# Covering a greasy strand surface with charged edges: swaps in a nanobody

How does a small binder cover a greasy surface whose rim carries charge? The target is a bacterial DUF4864 domain-containing protein, and the binder is a nanobody, a single antibody domain that makes contact mainly through three loops, CDR1, CDR2 and CDR3. Everything here is computed: the structures are models, and each outcome is a predicted shift in binding that nobody has measured.

Target sequence: MRWFYAVCMGWCLLPLWTQAQDLTANDRVAIRTVIEQQIEAFRRDDAAAAFSYASAAIQQQFETPERFMRMVKTAYQPVYRPRRVVFQEIDETASVPIQPVLLVGPDGVPVIALYPMRQETDGVWRIDGCYLKAIKQERL

Starting nanobody: QVQLQESGGGLVQAGGSLRLSCAASGSKRPPFFMGWYRQAPGKQREFVAISANGETFYAGSVKGRFTISRDNAKNTVYLQMNSLEPEDTAVYYCNVMDGITLYWGQGTQVTVSA

Structure prediction before any mutation:
């Protein structure tokens, strides 16, 4: 009976796990598309659709589409009802891609929304947060 | 990293014109976002005009009188201010976004006398 230690470790020709440090052109389109689709879902007041574009972590945090929609309506008016939506250059220097978007909400005051993006295990890009950045000088 | 150099402020009579300039350096590409804000004494800094990704935006109080433009070859944004009113008196600040960081200039004083 031949016993061999087929040491597959030295012979693993499997592709190296590539970190998603460089986005493809298709990734950039997918990121923009999912954000646009969530904004459109807000315009229709489609809480289930809007919630479905959020990452699993965000969905776990808010538990239900209705709780999520209520938070967006009360705290994120420029995202809920933007008059203008202008995508900026994606930032790839952080540990995850961040999509900046210039939003003009109902008050006519421009803000920057920062969207951390996550490609989940199903290969789909989802929104892993939204941070409204006022356009003002930071205080020290 | 990004440095902003503003110019063109000064004293002008009501009804007059000024052109502000802001040159950005230390960026490898023309910023997608360049803007003008202003702050009058005792007031919060307020939005004036933004140029972002080929689109322009104006505060209601300046629309039709002010024009933002840019020269990407020089990484410079301009604010043409016409039909100036005393209410336009403020320190004018340019800003740019590089990555996710906002950079601000030091400001240039605009004073409109009656």
């Amino acid at each position: 009976m031949r016993w061999f230690y087929a040491v597959c470790m030295g012979w693993c020709l499997l592709p190296l796990w590539t970190q998603a440090q460089d986005l493809t052109a298709n990734d950039r389109v997918a990121i923009r598309t999912v954000i646009e689709q969530q904004i459109e879902a807000f315009r229709r007041d489609d809480a289930a659709a809007a919630f479905s574009y959020a990452s699993a972590a965000i969905q776990q945090q808010f538990e239900t589409p209705e709780r999520f929609m209520r938070m967006v309506k009360t705290a994120y008016q420029p995202v809920y009802r933007p008059r203008r939506v202008v995508f900026q250059e994606i930032d790839e220097t952080a540990s995850v891609p961040i999509q900046p978007v210039l939003l003009v909400g109902p008050d006519g005051v421009p803000v920057i929304a920062l969207y951390p993006m996550r490609q989940e295990t199903d290969g789909v890009w989802r929104i892993d947060g939204c941070y409204l950045k006022a356009i003002k000088q930071e205080r020290l | 990293q990004v440095q902003l150099q503003e110019s063109g402020g000064g004293l002008v009579q009501a009804g007059g014109s000024l052109r502000l300039s802001c040159a950005a350096s230390g960026s490898k590409r023309p910023p997608f976002f360049m803007g003008w804000y202003r702050q009058a004494p005792g007031k919060q800094r307020e939005f004036v005009a933004i140029s972002a990704n080929g689109e322009t935006f104006y505060a209601g109080s300046v629309k039709g009188r002010f024009t933002i433009s840019r020269d990407n070859a020089k990484n410079t944004v301009y604010l043409q201010m016409n039909s100036l009113e005393p209410e336009d008196t403020a320190v004018y600040y340019c800003n740019v976004m590089d990555g996710i960081t906002l950079y601000w200039g030091q400001g240039t004083q605009v004073t409109v006398s009656a």

Residues are numbered by simple count along each chain, not by an antibody scheme. On the target, Val86, Ile98, Pro100, Leu102, Val104, Ile112 and Leu114 offer a largely hydrophobic face. Around them lie charged residues: Arg84, Glu89, Asp91 and Lys133. A binder side chain here has to suit greasy neighbors, charged ones, or both. Each trial makes one swap in the running best and compares the result with it.

## Trial 1: F57Y

Problem: Phe57 sits in CDR2 of the starting nanobody. What happens when its ring gains a hydroxyl group and becomes tyrosine?

Solution: The swap ranks worse, so Phe57 stays. Phe57 packs against the target's Arg84, Val86, Leu102 and Val104, while Tyr57 keeps only Arg84 and Val104. Elsewhere, the binder's Ile50 picks up Leu102 and Met97 picks up Pro100, without making up the difference. The polar hydroxyl may be a poor match for this mostly greasy pocket.

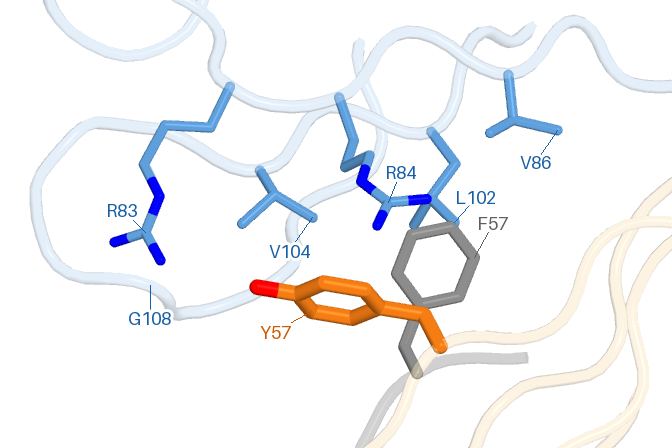
F57Y beside target residues Arg84, Val86, Leu102 and Val104, with the old side chain in gray, the new one in orange and the target in blue. Each close-up shows one of several predicted models, with close polar atoms joined by dashes; the text goes by what most predictions agree on, which may be fewer bonds.

## Trial 2: N53K

Problem: Asn53, also in CDR2, is short, polar and uncharged. How does a long, positively charged lysine fare in its place?

Solution: It outperforms the starting design in silico, and Lys53 is carried forward. Asn53 uses its side chain to hydrogen-bond to the backbone of the target's Phe87. Lys53 gives that up for only slight contact with Val86, Phe87 and Glu89, while the backbone of the binder's Gly99 gains a hydrogen bond to Gln88. These contacts don't clearly explain the gain.

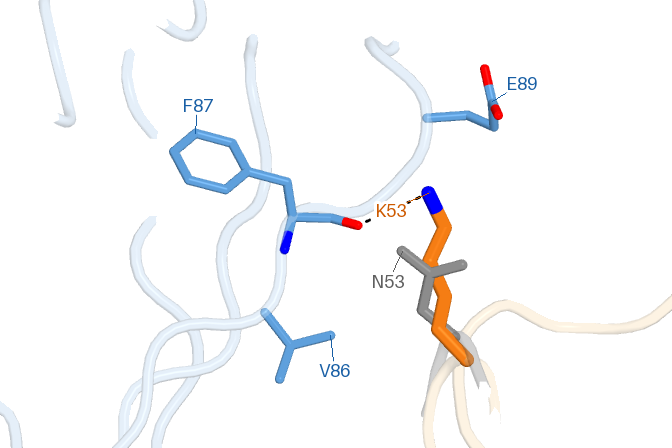
N53K beside target residues Val86, Phe87 and Glu89.

## Trial 3: F33V

Problem: Phe33 is a large aromatic residue in CDR1. Can the smaller, non-aromatic valine replace it?

Solution: The swap is predicted to be very harmful, and Phe33 stays. Phe33 packs on the target's Ile112 and Ile135. With Val33 the model settles on no trustworthy arrangement, so its contacts can't be read. A likely reason is size: valine has much less surface to offer those two isoleucines.

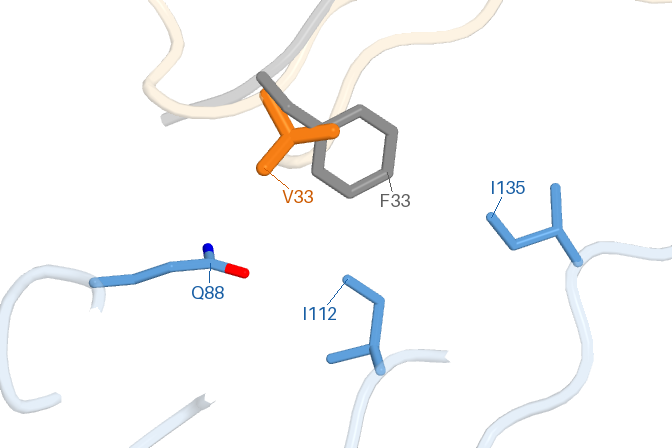
F33V beside target residues Gln88, Ile112 and Ile135.

## Trial 4: I100P

Problem: Ile100 lies in CDR3. What does proline do there, being still nonpolar but locked into a rigid ring?

Solution: It scores far below the running best, which keeps Ile100. That isoleucine packs on the target's Asp91 and Leu114. The proline version yields no reliable pose, leaving no new contacts to compare. Proline's stiffness may keep the loop from taking the shape it needs.

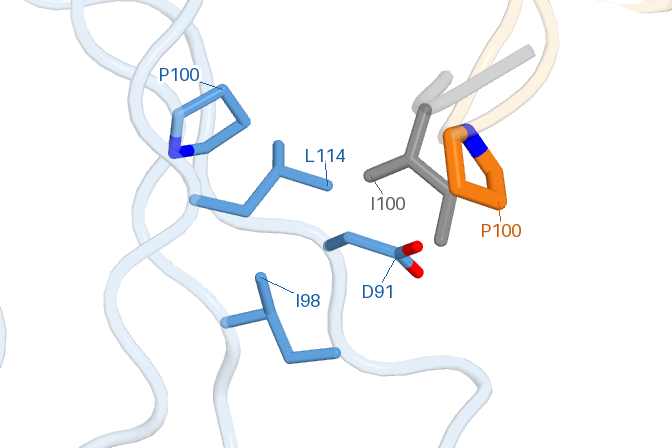
I100P beside target residues Asp91, Ile98, Pro100 and Leu114.

## Trial 5: L102A

Problem: Leu102 of the binder, near the end of CDR3, is trimmed to alanine. How much does the bulk of this side chain matter?

Solution: A great deal, by prediction: the swap ranks far worse, and Leu102 remains. In the running best it packs on the target's Ile135. The alanine version can't be placed with confidence, so what replaces that contact is unknown. Alanine is probably too small to fill the space.

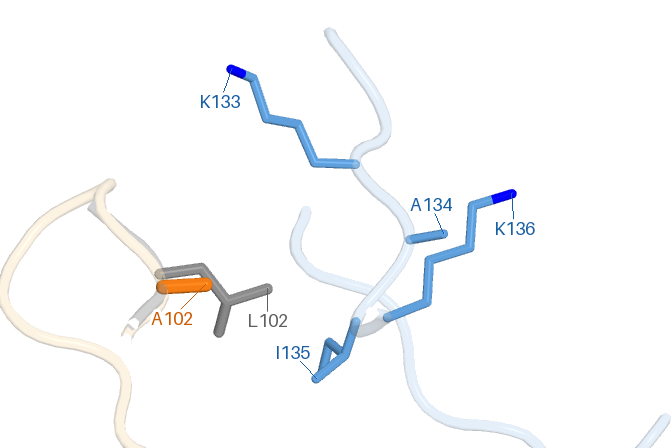
L102A beside target residues Lys133, Ala134, Ile135 and Lys136.

## Trial 6: F33Y

Problem: Back at CDR1 position 33, tyrosine keeps the aromatic ring and adds a hydroxyl. Is that a tolerable change?

Solution: The swap is predicted to be harmless, level with the running best, but it isn't adopted. Tyr33 still packs on the target's Ile135 and lets go of Ile112. Around it, the binder's Arg29 forms a salt bridge with Glu89, and Phe32 shifts from Val86 and Phe87 toward Glu89. The Gly99 backbone hydrogen bond to Gln88 disappears. These gains and losses may roughly cancel.

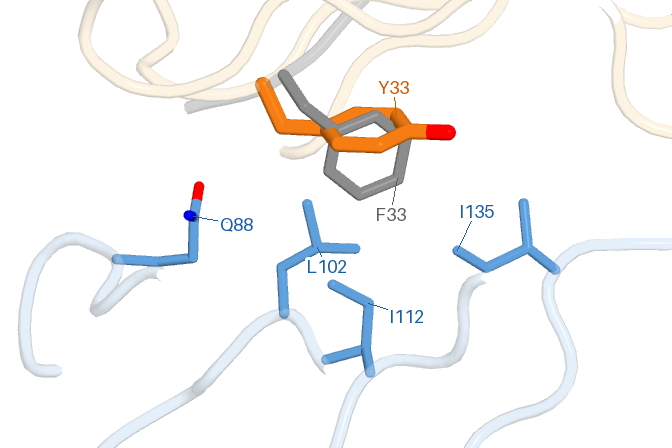
F33Y beside target residues Gln88, Leu102, Ile112 and Ile135.

## Trial 7: A52V

Problem: Ala52 is a small CDR2 residue. Does a slightly larger greasy side chain, valine, improve the fit?

Solution: No, it is expected to hurt, and Ala52 stays. Both residues only graze the target's Val86 and Leu102. The larger changes are nearby: the binder's Phe57 loses its packing on those same two residues, while Ile50 gains Leu102 and Tyr93 gains Gln137. The extra bulk may be disturbing Phe57.

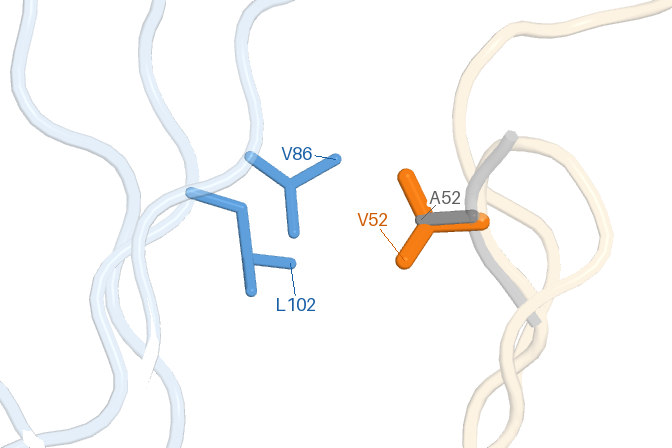
A52V beside target residues Val86 and Leu102.

## Trial 8: F32L

Problem: Phe32 neighbors Phe33 in CDR1. Can leucine, greasy but without a ring, do its job?

Solution: It underperforms in silico, so Phe32 is kept. Phe32 packs across the target's Val86, Phe87 and Gln88, whereas Leu32 packs on Glu89 instead. The Gly99 backbone hydrogen bond to Gln88 is lost as well. Leucine is smaller and not aromatic, which may leave the patch less well covered.

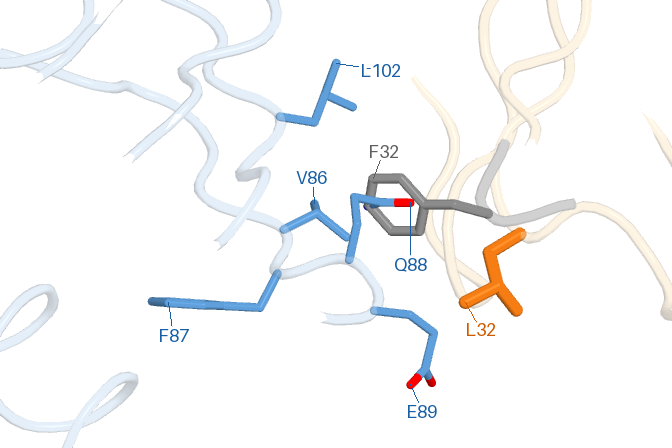
F32L beside target residues Val86, Phe87, Gln88, Glu89 and Leu102.

## Trial 9: I100T

Problem: In CDR3, threonine resembles Ile100 in shape but is shorter and carries a hydroxyl. Does some polarity help at this position?

Solution: The swap ranks worse, and Ile100 stays. On paper the contacts look richer: Thr100 still packs on the target's Asp91 and Leu114, and adds a hydrogen bond to Asp91 and one from its backbone to Lys133. The smaller, more polar side chain perhaps gives up greasy burial that these bonds don't repay.

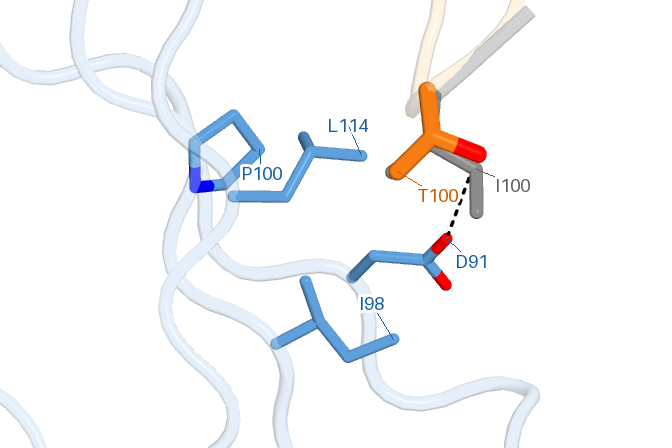
I100T beside target residues Asp91, Ile98, Pro100 and Leu114.

## Trial 10: G99L

Problem: Gly99 in CDR3 has no side chain at all. What happens when it gains a bulky leucine?

Solution: The result scores far below the running best, and Gly99 remains. Its backbone hydrogen-bonds to the target's Gln88. With Leu99 there is no dependable pose, so the fate of that bond is unclear. Added bulk may simply not fit where glycine leaves room.

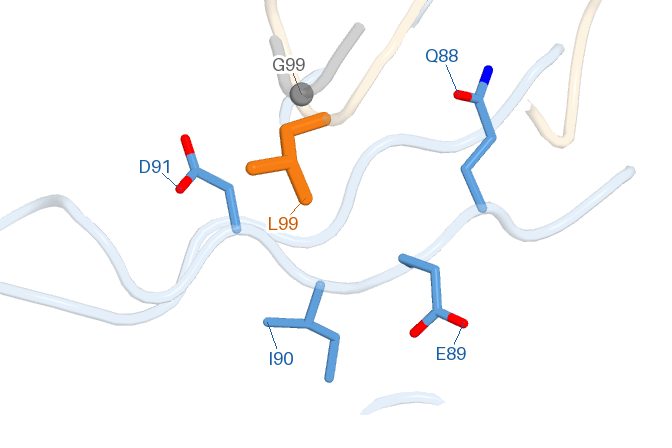
G99L beside target residues Gln88, Glu89, Ile90 and Asp91.

## Trial 11: I100L

Problem: Leucine has the same size and greasiness as Ile100 but branches at a different point. Does that matter in CDR3?

Solution: It does, for the better: the swap outperforms the running best, and Leu100 joins Lys53. Packing on the target's Asp91 persists, Leu114 is traded for Pro100, and the backbone at position 100 gains a hydrogen bond to Lys133. The binder's Glu55 loses its salt bridge with Arg84. The different branching may let the greasy side chain reach Pro100.

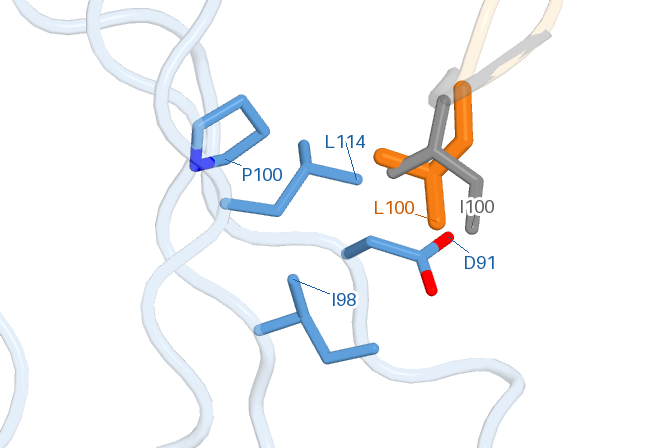
I100L beside target residues Asp91, Ile98, Pro100 and Leu114.

## Trial 12: L100Q

Problem: Glutamine is about as long as the new Leu100 but polar. Can it hold the same CDR3 position?

Solution: The swap is expected to hurt badly, and Leu100 stays. Gln100 hydrogen-bonds to the target's Asp91, packs on Leu114 and keeps the backbone hydrogen bond to Lys133, but it loses the packing on Pro100. As with threonine, a polar side chain seems a poor trade here, even with a new hydrogen bond.

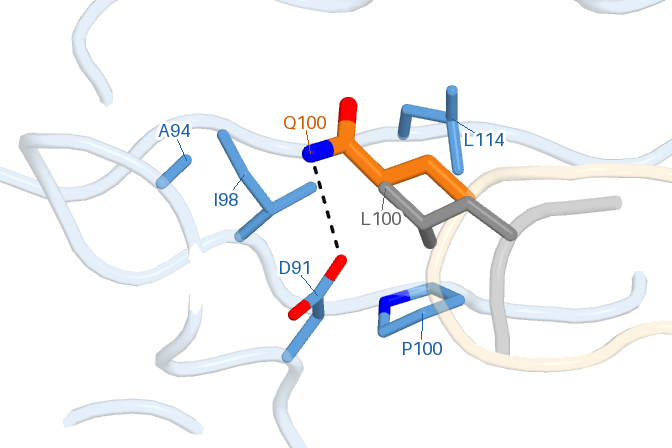
L100Q beside target residues Asp91, Ile98, Pro100 and Leu114.

## Trial 13: F32I

Problem: Leucine has been tried at CDR1 position 32. How does isoleucine, another ringless greasy residue, compare with Phe32?

Solution: It ranks far worse than the running best, so Phe32 holds its place. Phe32 now packs on the target's Val86, Phe87, Gln88 and Leu102, and Ile32 keeps only Gln88. The binder's Leu100 gains Ile98, which doesn't compensate. The smaller side chain likely covers too little.

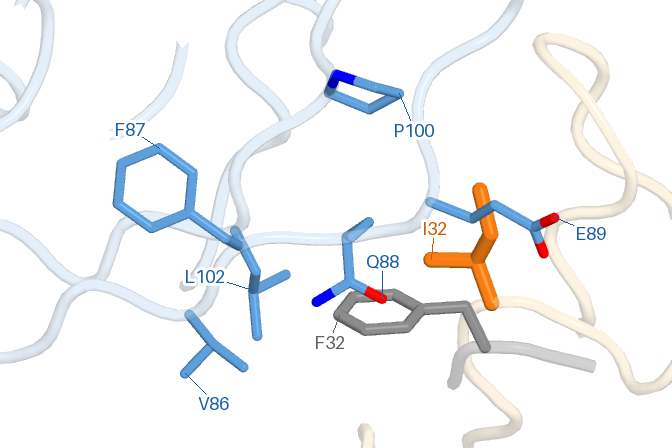
F32I beside target residues Val86, Phe87, Gln88 and Leu102.

## Trial 14: E55Y

Problem: Glu55 in CDR2 is negatively charged. What if a large aromatic tyrosine takes over?

Solution: The swap is predicted to be strongly harmful, and Glu55 stays. Contact actually increases: Glu55 only brushes the target's Arg84 and Val86, while Tyr55 packs on both. The contacts therefore don't explain the drop, though losing a negative charge near positive Arg84 may contribute.

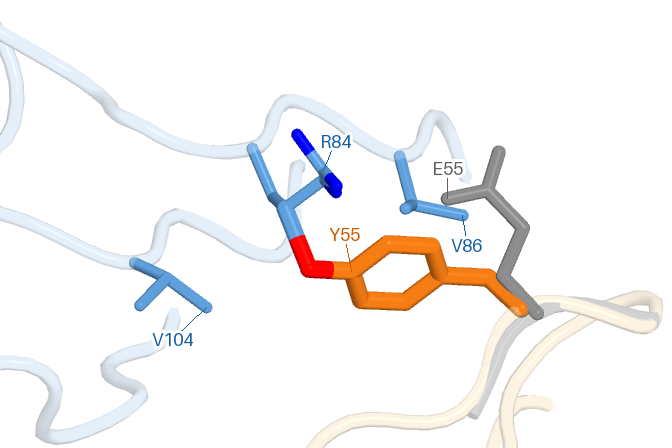
E55Y beside target residues Arg84, Val86 and Val104.

## Trial 15: F32H

Problem: Histidine is aromatic like Phe32, but smaller and polar. Is having a ring enough at this CDR1 position?

Solution: Apparently not, since the swap ranks worse and Phe32 remains. His32 packs on the target's Gln88 and Glu89 but drops Val86, Phe87 and Leu102. Leu100 of the binder again gains Ile98. Histidine's polarity probably suits the hydrophobic part of this patch less well.

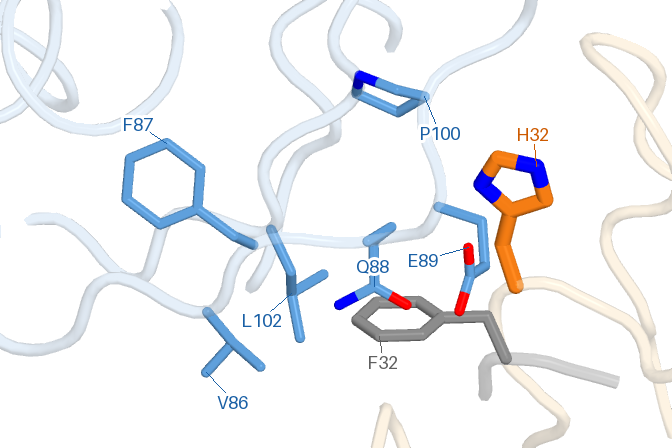
F32H beside target residues Val86, Phe87, Gln88, Glu89 and Leu102.

## Trial 16: K53R

Problem: Arginine keeps the positive charge of Lys53 in CDR2. Are the two interchangeable?

Solution: Not by prediction: arginine scores far below the running best, and Lys53 stays. Lys53 now hydrogen-bonds through its side chain to the backbone of the target's Phe87, despite lying near the like-charged Arg32 of the target. Arg53 instead forms a salt bridge with Glu89. That looks favorable, so the contacts leave the large drop unexplained.

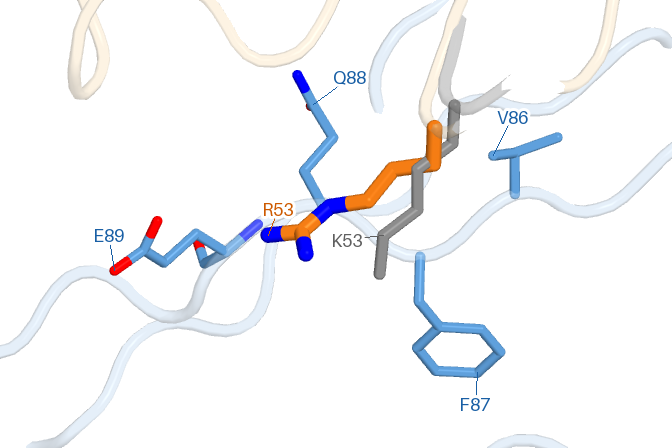
K53R beside target residues Val86, Phe87, Gln88 and Glu89.

## Trial 17: L102I

Problem: Alanine has been tried at CDR3 position 102. What about isoleucine, which keeps the size of the binder's Leu102 but changes its branching?

Solution: The swap ranks better, and Ile102 enters the running best with Lys53 and Leu100. Both side chains pack on the target's Lys133 and Ile135, and the backbone of Leu100 even loses its hydrogen bond to Lys133. The listed contacts don't account for the gain; a subtler difference in fit is possible.

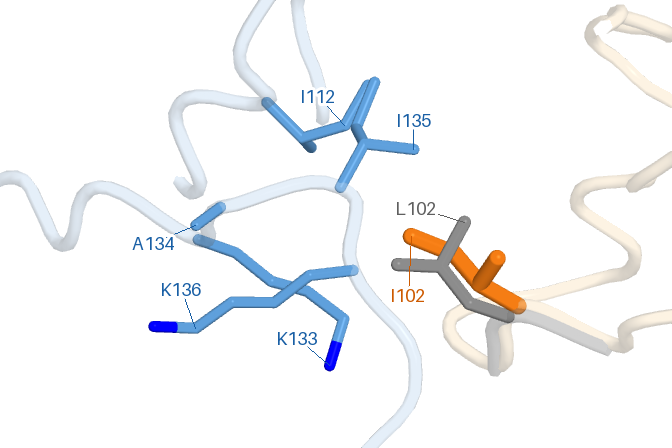
L102I beside target residues Ile112, Lys133, Ile135 and Lys136.

## Trial 18: L100S

Problem: Serine is small and polar. Can it stand in for Leu100 in CDR3?

Solution: It underperforms by a wide margin in silico, and Leu100 stays. Ser100 forms a hydrogen bond to the target's Asp91, and its backbone bonds to Lys133, but the packing on Asp91 and Pro100 is gone. Losing greasy bulk is the likely cost.

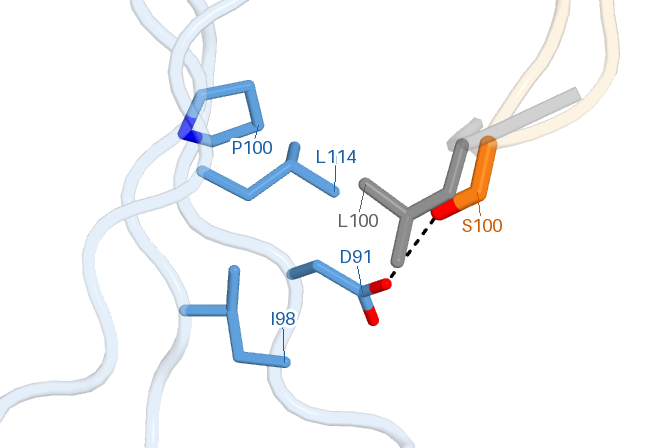
L100S beside target residues Asp91, Ile98, Pro100 and Leu114.

## The resulting design

The overall best carries three swaps, N53K, I100L and L102I, and ranks far better than the starting nanobody. Its interface is modelled with confidence.

Final nanobody: QVQLQESGGGLVQAGGSLRLSCAASGSKRPPFFMGWYRQAPGKQREFVAISAKGETFYAGSVKGRFTISRDNAKNTVYLQMNSLEPEDTAVYYCNVMDGLTIYWGQGTQVTVSA

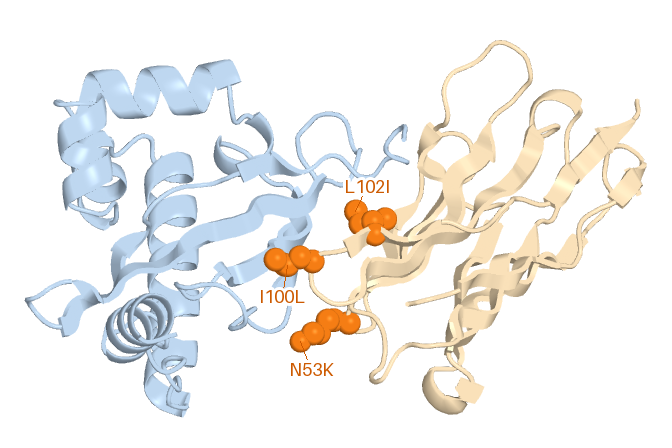
The whole final complex, with the target in pale blue, the binder in pale orange and the side chains that differ from the start as orange spheres.

## What this target wants from a binder

The predictions favor greasy side chains of the right size over the target's hydrophobic face. At position 32, phenylalanine outranks leucine, isoleucine and histidine, so neither greasiness nor a ring alone seems sufficient. Position 33 favors an aromatic residue: phenylalanine and tyrosine rank level, and valine falls far behind. Position 57 favors phenylalanine over tyrosine.

In CDR3, position 100 favors leucine, then isoleucine. Threonine, glutamine and serine all rank lower despite hydrogen bonds to Asp91, so polar side chains are best avoided there, as is proline. Position 102 favors isoleucine over leucine, and alanine appears too small. Glycine is the better choice at 99, where leucine does badly.

In CDR2, lysine is favored at 53 over both asparagine and arginine, for reasons the contacts don't settle. Alanine beats valine at 52, and glutamate beats tyrosine at 55. The wider lesson is that an added hydrogen bond, salt bridge or contact doesn't guarantee a better predicted binder: near this surface, it can cost more in fit than it returns.